Interviewer: The target is a GIY-YIG domain-containing protein, with this sequence: MTDTPPAKPWFVYLVRAESGALYCGISDDPQRRFEQHRSGRGARFFHASPARALVYVEACTDKGAALRREIAIKRLKKAAKEALIGALDGPSLD

The starting antibody Fv, numbered sequentially along each chain, is: VH: QITLKESGPTLVKPTQTLTLTCTFSGFEKHDKHLPNSWIRQPPGKALEWLASIGIAGNTANNPSLKSRLTVTKDTSKNQVVLTMTNMDPVDTATYYCARNTPSGPFKYVIDIWGQGTLVTVSS VL: DIQMTQSPSSLSTSVGDRVTITCRASQDISNYLAWYQQKPGKAPKLLIYAADKLQSGVASRFSGSGSGTDFTFTISSLQPEDVATYFCQQYYSYPYTFGQGTKLEIK

Co-folded model of the target and the binder:
């Protein structure tokens, strides 16, 4: 048996602002990061329109995978981002 | 390490609703953000996936059972709950809750299982 | 739905023998296949994921190979504690589906 430590999962997430806009980020603890956003201690994005809800969370095998996924999601138009919300098995974004 | 334990009734009558609770403990912070699954195994038969749920509450349900299943997750209580309506003797099975971990884009392998609970549906 | 067909359905062999179990998917599932061991009265245990990757804490005598539709699970040298039923499972798409299992016994 090898004793190689596994990579910890990282997460790509979407937060809905009160304006209806979607914010995409990554974290190793997306629920805690959402609470930071909601409390005003997070991204500057939420200063004008407060964070309302954590609406999408996707687990990735490591931070590098999460960063690549974040880039892909940020390129999506809003309708495509909206399609991710509510699906556990979302579309592939090459 | 993370432990999952199923709890709920072991005997239900036909037409009744089954509610099972999966409680997880011994977890690290990232464990509570991973998806969970419910799987069942009738005695002597193959495993059947029922549903999976993520932290944001989105679900995937087995389409053969979709109108009968509701899955909820409350991370503040460390619980995942399965509700299955209109139970029938063919639903007699051991019910497992499980944790999924990522193994590719939108690919989640089941890596940790609870001990299971046998639910018998009989009049 | 993706059907998973295992072969053989049962196998009886001797300690020290090499064991091979196959699993065929009804469509291309890339490498999104897992192998589980289930002992009587117990929950399944993950042995192999991504077709060929050994789960942490699993003995090195267990291995997997294949991609696409045809997959193989191998025990290089059967031990007495390996008596169990073995299942493949695809996690390529919902609904997740399992093979019917292979019951492994020692002569």
């Amino acid at each position: 048996m090898t004793d190689t430590p596994p990579a910890k999962p990282w997460f790509v997430y979407l937060v809905r602002a009160e304006s209806g806009a979607l914010y995409c980020g990554i974290s190793d603890d997306p629920q805690r990061r959402f609470e930071q956003h909601r409390s005003g201690r997070g991204a500057r994005f939420f200063h004008a329109s407060p964070a309302r809800a954590l609406v999408y969370v996707e687990a990735c095998t490591d931070k590098g995978a999460a960063l690549r996924r974040e880039i892909a999601i940020k390129r999506l138009k809003k309708a495509a981002k909206e399609a991710l919300i509510g699906a556990l098995d979302g579309p592939s974004l090459d | 390490q993370i432990t999952l334990k199923e709890s709920g009734p072991t005997l239900v009558k036909p037409t009744q609703t089954l509610t099972l609770t999966c409680t997880f403990s011994g977890f690290e912070k990232h464990d509570k953000h991973l998806p969970n699954s419910w799987i069942r195994q009738p005695p002597g038969k193959a495993l059947e996936w029922l549903a999976s749920i993520g932290i944001a509450g989105n679900t995937a349900n087995n389409p053969s059972l979709k109108s009968r299943l509701t899955v909820t997750k409350d991370t503040s209580k460390n619980q995942v709950v399965l509700t299955m309506t209109n139970m029938d003797p063919v639903d007699t099975a051991t019910y497992y809750c499980a944790r999924n971990t990522p193994s590719g884009p939108f690919k989640y392998v089941i890596d940790i299982w609870g001990q299971g609970t046998l639910v018998t549906v009989s009049s | 739905d993706i059907q998973m067909t295992q072969s053989p359905s049962s196998l009886s062999t001797s300690v020290g023998d090499r064991v091979t179990i196959t699993c065929r998917a009804s469509q291309d599932i890339s490498n999104y296949l897992a192998w589980y061991q289930q002992k009587p009265g117990k929950a399944p245990k993950l042995l192999i994921y991504a077709a060929d990757k050994l789960q942490s804490g699993v003995a090195s005598r267990f291995s997997g190979s294949g991609s696409g539709t045809d997959f193989t699970f191998t025990i290089s040298s059967l031990q007495p504690e390996d008596v169990a039923t073995y299942f493949c499972q695809q996690y390529y798409s919902y609904p997740y589906t399992f093979g019917q299992g292979t019951k492994l016994e020692i002569k």

Designer: All the structures and binding effects we discuss are computed predictions, not measurements.

Interviewer: What does heavy-chain N58R do?

Designer: It ranks lower than the parent, meaning the best design so far. In CDR-H2, Asn58 lies against the target loop of Gly86, Ala87 and Leu88, and hydrogen-bonds to the Ala87 backbone. The mutant has no reliable pose, so I can only infer that arginine is too long to reproduce that close fit.

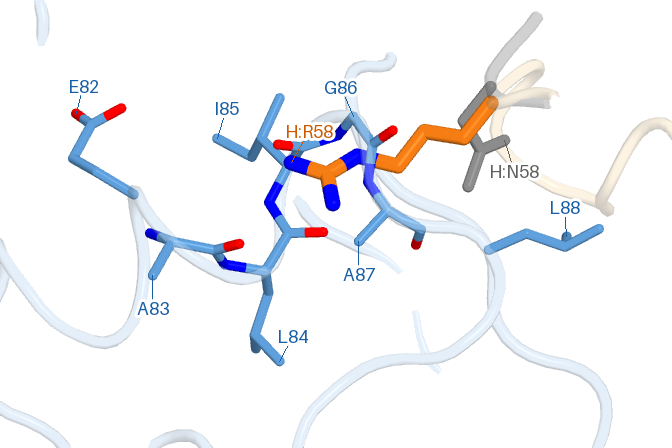
Heavy-chain N58R is overlaid on the parent's pose near target Gly86, Ala87 and Leu88, with the old side chain gray, the new one orange and the target blue. These views use one predicted model apiece and draw its polar contacts as dashes; the text counts only contacts that most of the models share.

Interviewer: And heavy-chain H33Y, in CDR-H1?

Designer: It scores about level with the parent, so histidine stays. Both rings touch target Phe11, Pro30 and Gln31 and hydrogen-bond to Asp29. Tyrosine adds a hydrogen bond to the target's Gln31 backbone, but heavy-chain Asn58 loses its packing against target Ala87 and Leu88. The gains and losses may cancel.

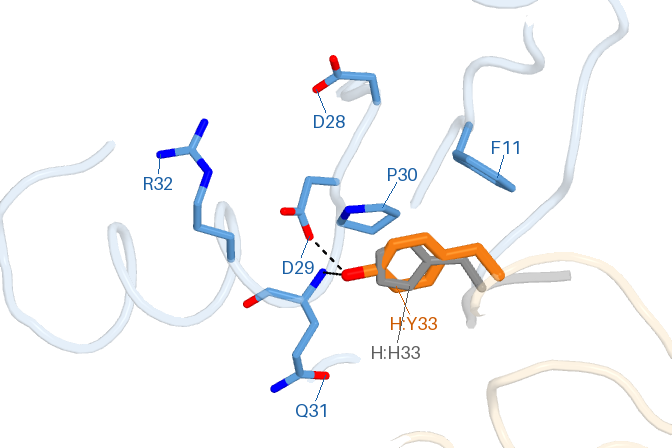
Heavy-chain H33Y is shown with target Phe11, Asp29, Pro30 and Gln31.

Interviewer: How does heavy-chain N58I fare?

Designer: It comes out behind in the prediction, and its placement is uncertain. Isoleucine is close to asparagine in size, but its side chain cannot hydrogen-bond. Losing the link to the target's Ala87 backbone is a plausible cost.

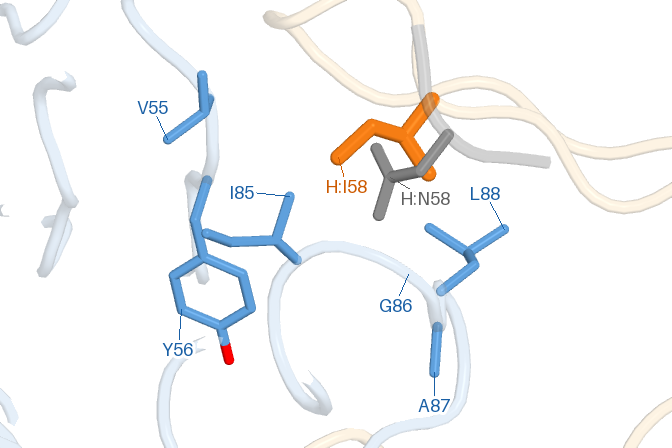
Heavy-chain N58I appears beside target Gly86, Ala87 and Leu88.

Interviewer: What about light-chain Y94F?

Designer: Predicted affinity is essentially unchanged, and the swap is not kept. Either ring at this CDR-L3 position rests against target Leu88 and Asp89, suggesting that the hydroxyl adds little. A salt bridge between heavy-chain Lys29 and target Asp28 also disappears, without an evident penalty.

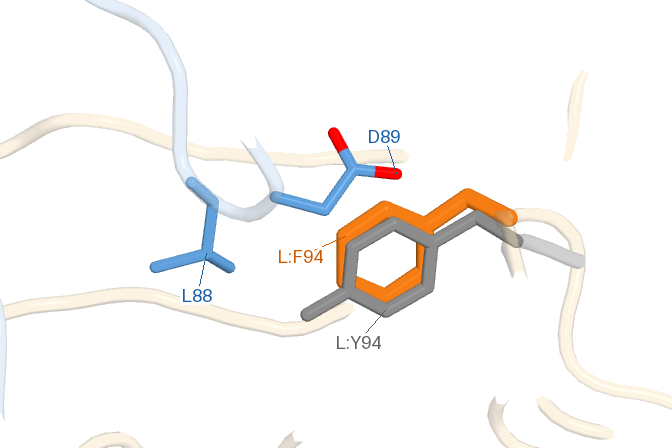
Light-chain Y94F is drawn with target Leu88 and Asp89.

Interviewer: What happens with heavy-chain N58L?

Designer: The mutant underperforms in silico and gives no dependable pose. Leucine has roughly asparagine's shape without its polar amide. With arginine and isoleucine also behind, I infer that this target loop prefers a partner that is both short and polar. Asn58 stays.

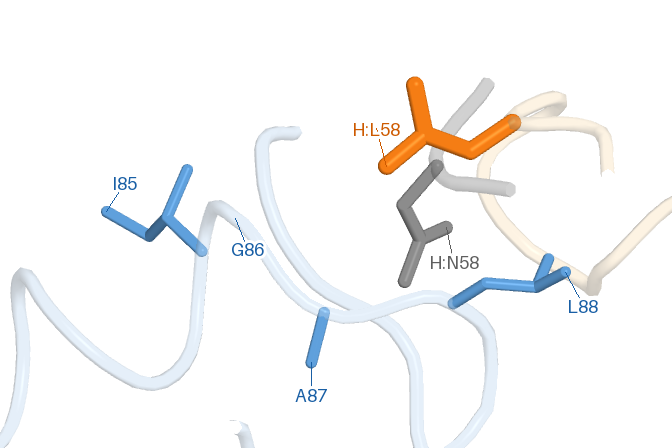
Heavy-chain N58L is shown near target Ile85 through Leu88.

Interviewer: How does heavy-chain L34I compare?

Designer: It scores below the parent. Leu34, in CDR-H1, contacts target Pro9 and Phe11. Isoleucine is similarly hydrophobic but branches closer to the backbone, which might disturb that fit or the antibody loop itself. The modelled complex is too uncertain to tell.

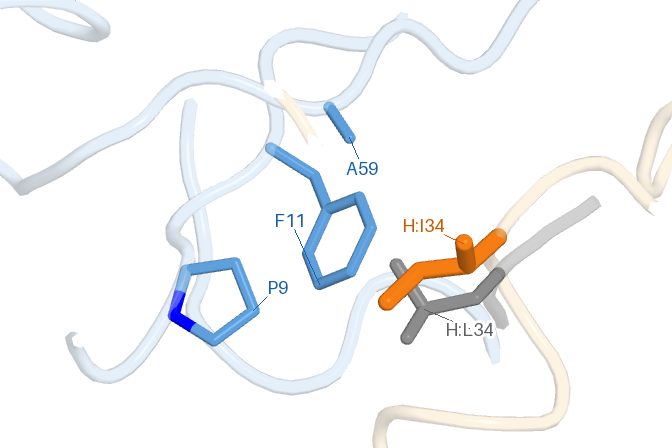
Heavy-chain L34I appears with target Pro9, Phe11 and Ala59.

Interviewer: And heavy-chain P102H, in CDR-H3?

Designer: Predicted affinity is far lower. Pro102 sits against target Ala59, Cys60 and Thr61, where a strand runs into a loop. The mutant cannot be placed with confidence, but a larger, polar histidine ring may simply not fit where the compact proline does.

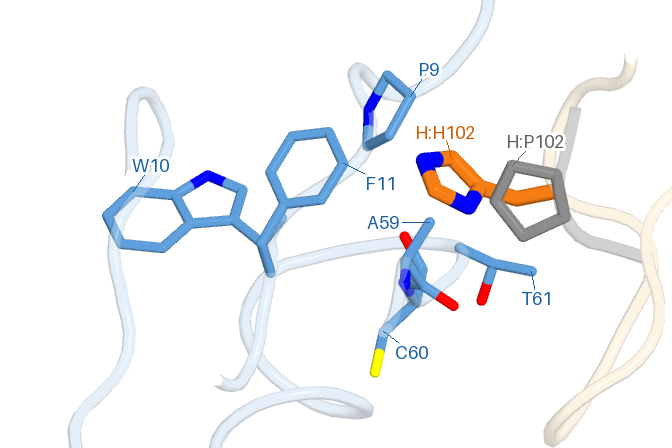
Heavy-chain P102H is overlaid on the parent's pose beside target Ala59, Cys60 and Thr61.

Interviewer: What does heavy-chain A56L do?

Designer: It comes out far ahead in the prediction and becomes the parent. Alanine at this CDR-H2 position reaches only target Tyr56, whereas leucine spans Leu54, Val55, Tyr56 and Val57. Covering more of that hydrophobic strand probably explains the gain.

Elsewhere, heavy-chain Phe106 picks up a backbone hydrogen bond to target Glu58 and a contact with target Leu84. Heavy-chain Asn58 loses its packing with target Ala87, and the salt bridge from heavy-chain Lys29 goes, again appearing dispensable.

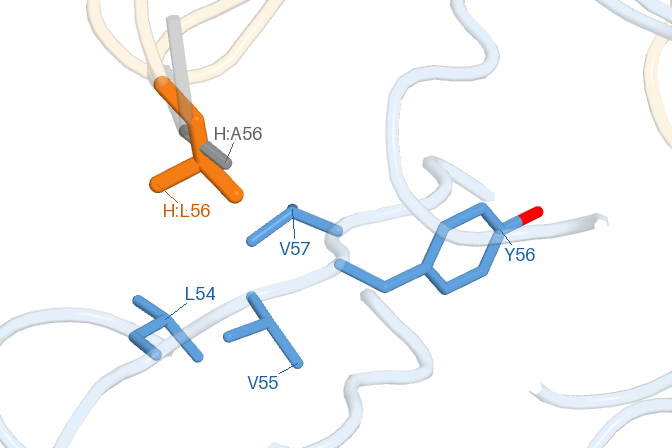
Heavy-chain A56L is shown with target Leu54, Val55, Tyr56 and Val57.

Interviewer: With Leu56 in place, what about heavy-chain N100L?

Designer: It ranks about even with the parent and is not carried forward. Neither residue at this CDR-H3 position makes a lasting contact with the target, so the added hydrophobic surface seems to have nothing there to cover. Heavy-chain Ile55 loses touch with target Gln31, to little apparent effect.

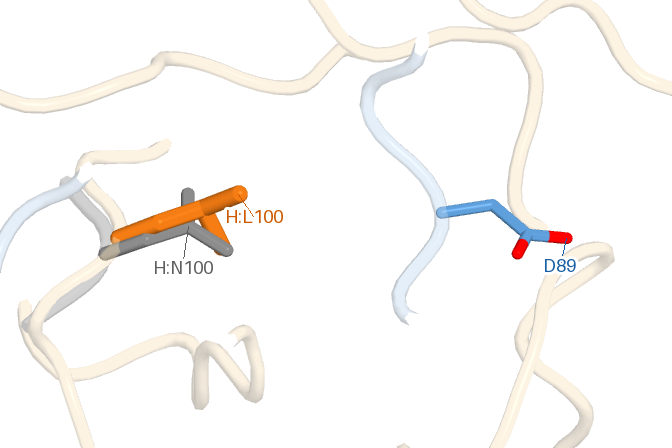
Heavy-chain N100L is drawn with target Asp89.

Interviewer: How does heavy-chain Y108F fare?

Designer: It scores far below the parent. Tyr108, in CDR-H3, leans on target Ala59 and hydrogen-bonds to its backbone. Phenylalanine lacks only the hydroxyl, so that bond is probably an important anchor, although the mutant has no trustworthy pose to confirm it. The same swap is neutral at light-chain Tyr94, which only packs against the target. A hydroxyl's value seems to depend on having a partner.

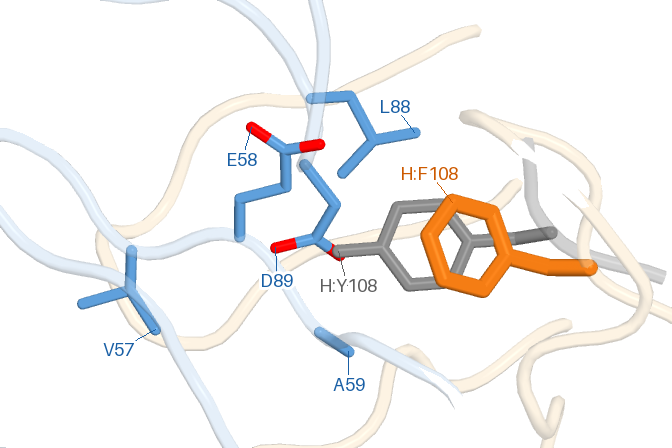
Heavy-chain Y108F appears near target Val57, Glu58 and Ala59.

Interviewer: What does heavy-chain H33Y do on the Leu56 parent?

Designer: Here it outperforms the parent in silico and is kept. Tyrosine preserves histidine's contacts with target Phe11, Pro30 and Gln31 and the hydrogen bond to Asp29. It adds packing against Asp29 and a hydrogen bond to the Gln31 backbone, near the start of a target helix.

Those additions apparently outweigh the packing lost by heavy-chain Leu34, with target Pro9 and Phe11, and by heavy-chain Ile55, with target Gln31. The same backbone bond forms in the starting background without a net gain, so the contacts don't fully explain the difference.

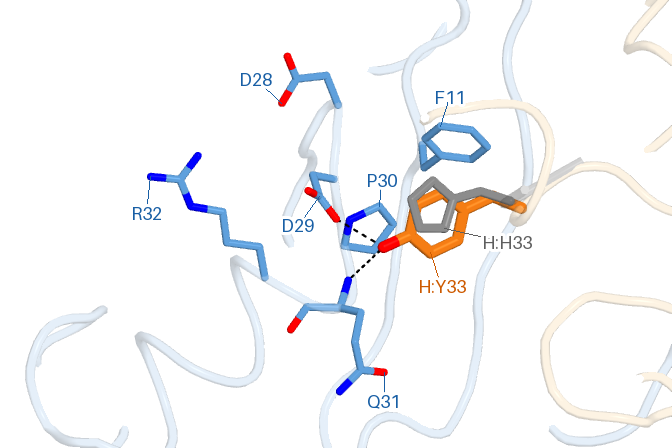
Heavy-chain H33Y is shown among target Phe11 and Asp28 through Arg32.

Interviewer: And heavy-chain F106G?

Designer: Predicted affinity is higher, so Gly106 joins Leu56 and Tyr33 in the parent. The phenylalanine in CDR-H3 touches target Tyr56, Glu58, Asp89 and Gly90. Glycine gives up that packing but retains the backbone hydrogen bond to Glu58, while heavy-chain Lys32 gains a hydrogen bond to target Gln31.

The local contacts alone don't account for the improvement. Perhaps a bulky nonpolar ring suits those acidic neighbours poorly, or glycine lets the loop settle more comfortably.

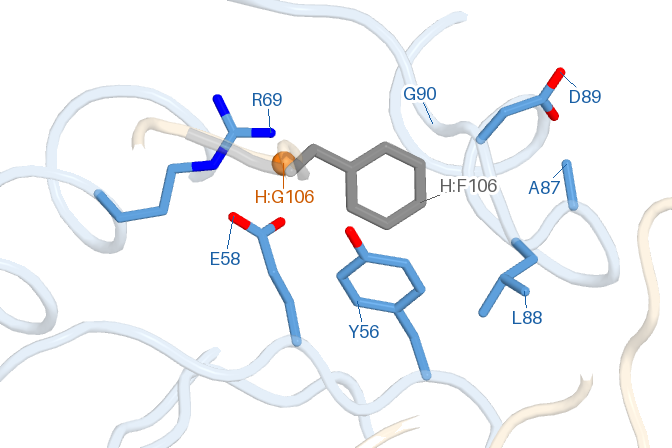
Heavy-chain F106G is drawn with target Tyr56, Glu58, Asp89 and Gly90.

Interviewer: What happens with heavy-chain P102A?

Designer: It roughly ties with the parent in the prediction, and proline stays. Alanine meets the same target residues, Ala59, Cys60 and Thr61, though heavy-chain Ala60 loses contact with target Leu88. Taken with the histidine mutant, this suggests that small size matters more here than proline's rigid ring.

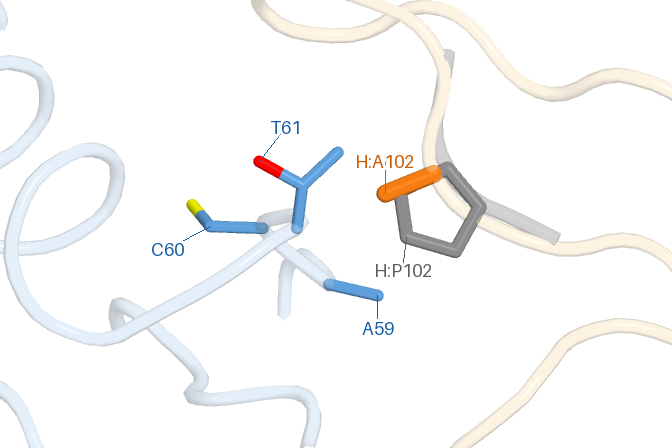
Heavy-chain P102A appears beside target Ala59, Cys60 and Thr61.

Interviewer: How does heavy-chain A60Q compare?

Designer: Its rank is about the same, so the parent keeps alanine. Both residues at this CDR-H2 position touch target Leu88. There seems to be room for a longer side chain, but glutamine's amide finds no hydrogen-bond partner on the target.

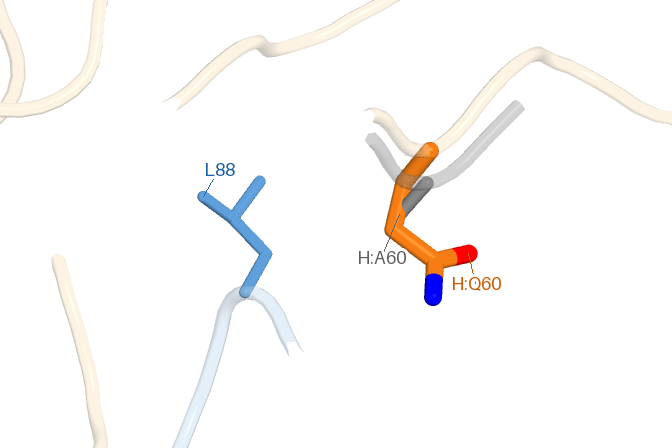
Heavy-chain A60Q is shown with target Leu88.

Interviewer: What about heavy-chain L34T?

Designer: This mutant ranks lower. In the current parent, Leu34 only grazes target Phe11 and Ala59, and threonine keeps just a faint contact with Ala59. Other losses appear around it: heavy-chain His30 parts from target Phe11, heavy-chain Lys32 loses its bond to target Gln31, and heavy-chain Ala60 leaves target Leu88.

Threonine and isoleucine both branch next to the backbone, and both fall behind. I infer that leucine helps shape CDR-H1, even when it hardly meets the target itself.

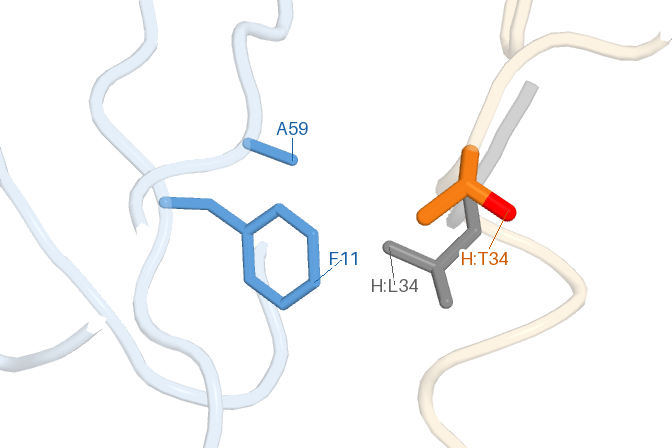
Heavy-chain L34T is drawn with target Phe11 and Ala59.

Interviewer: And heavy-chain Y33H on this parent?

Designer: It comes out behind in the prediction, so Tyr33 stays. Histidine still touches target Phe11, Asp29 and Pro30, but loses the Gln31 contact and the hydrogen bonds to Asp29 and the Gln31 backbone. Heavy-chain Lys32 also loses its bond to target Gln31, and heavy-chain Lys29 comes close to the similarly charged target Arg32. Heavy-chain Leu34 regains packing with target Phe11, apparently without making up the loss. This supports the idea that tyrosine's longer reach suits the patch.

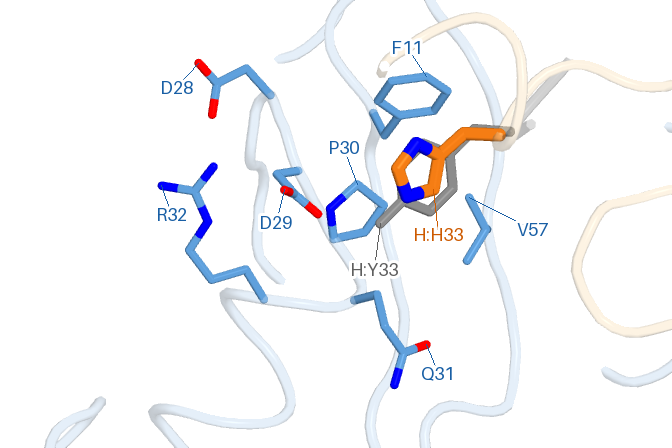
Heavy-chain Y33H appears with target Phe11, Asp29, Pro30, Gln31 and Arg32.

Interviewer: Which design ranks highest overall?

Designer: The one carrying heavy-chain A56L, H33Y and F106G, with the light chain unchanged. Its predicted affinity is far higher than the starting design's, and its interface is modelled with confidence.

Its sequence is: VH: QITLKESGPTLVKPTQTLTLTCTFSGFEKHDKYLPNSWIRQPPGKALEWLASIGILGNTANNPSLKSRLTVTKDTSKNQVVLTMTNMDPVDTATYYCARNTPSGPGKYVIDIWGQGTLVTVSS VL: DIQMTQSPSSLSTSVGDRVTITCRASQDISNYLAWYQQKPGKAPKLLIYAADKLQSGVASRFSGSGSGTDFTFTISSLQPEDVATYFCQQYYSYPYTFGQGTKLEIK

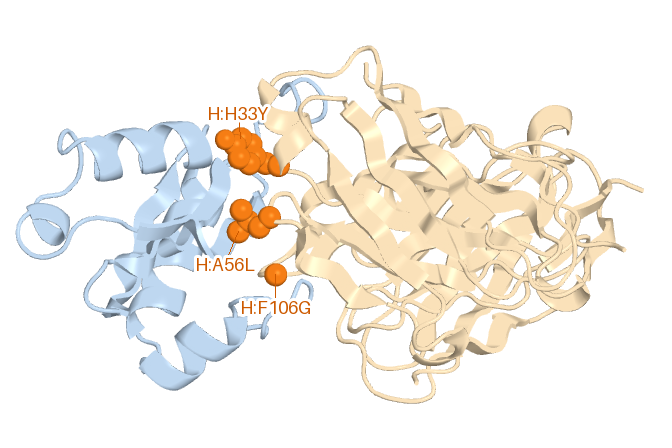
The whole final complex shows the target in pale blue and the antibody in pale orange, with orange spheres marking heavy-chain H33Y, A56L and F106G.

Interviewer: So what does this target want from a binder?

Designer: The predictions favor an interface led by the heavy chain and centred on the target strand from Leu54 to Cys60. They favor a sizeable hydrophobic side chain, leucine, at heavy-chain position 56 to cover target Leu54 through Val57. Further along, they favor heavy-chain Tyr108, whose hydroxyl can bond to the target's Ala59 backbone, and a small proline or alanine at heavy-chain position 102. At heavy-chain position 106, glycine is preferred to phenylalanine and still supplies the backbone bond to target Glu58.

Around that strand, they favor heavy-chain Tyr33 for packing and hydrogen bonds at target Asp29 through Gln31, at least once heavy-chain Leu56 is present. They also favor the short, polar heavy-chain Asn58 beside target Gly86, and heavy-chain Leu34, probably as loop support. Light-chain position 94 accepts tyrosine or phenylalanine against target Leu88 and Asp89.

On the heavy chain, the predictions argue most strongly against removing the Tyr108 hydroxyl or putting a bulky residue like histidine at position 102. They also disfavor long or nonpolar replacements for Asn58, and side chains that branch next to the backbone at position 34.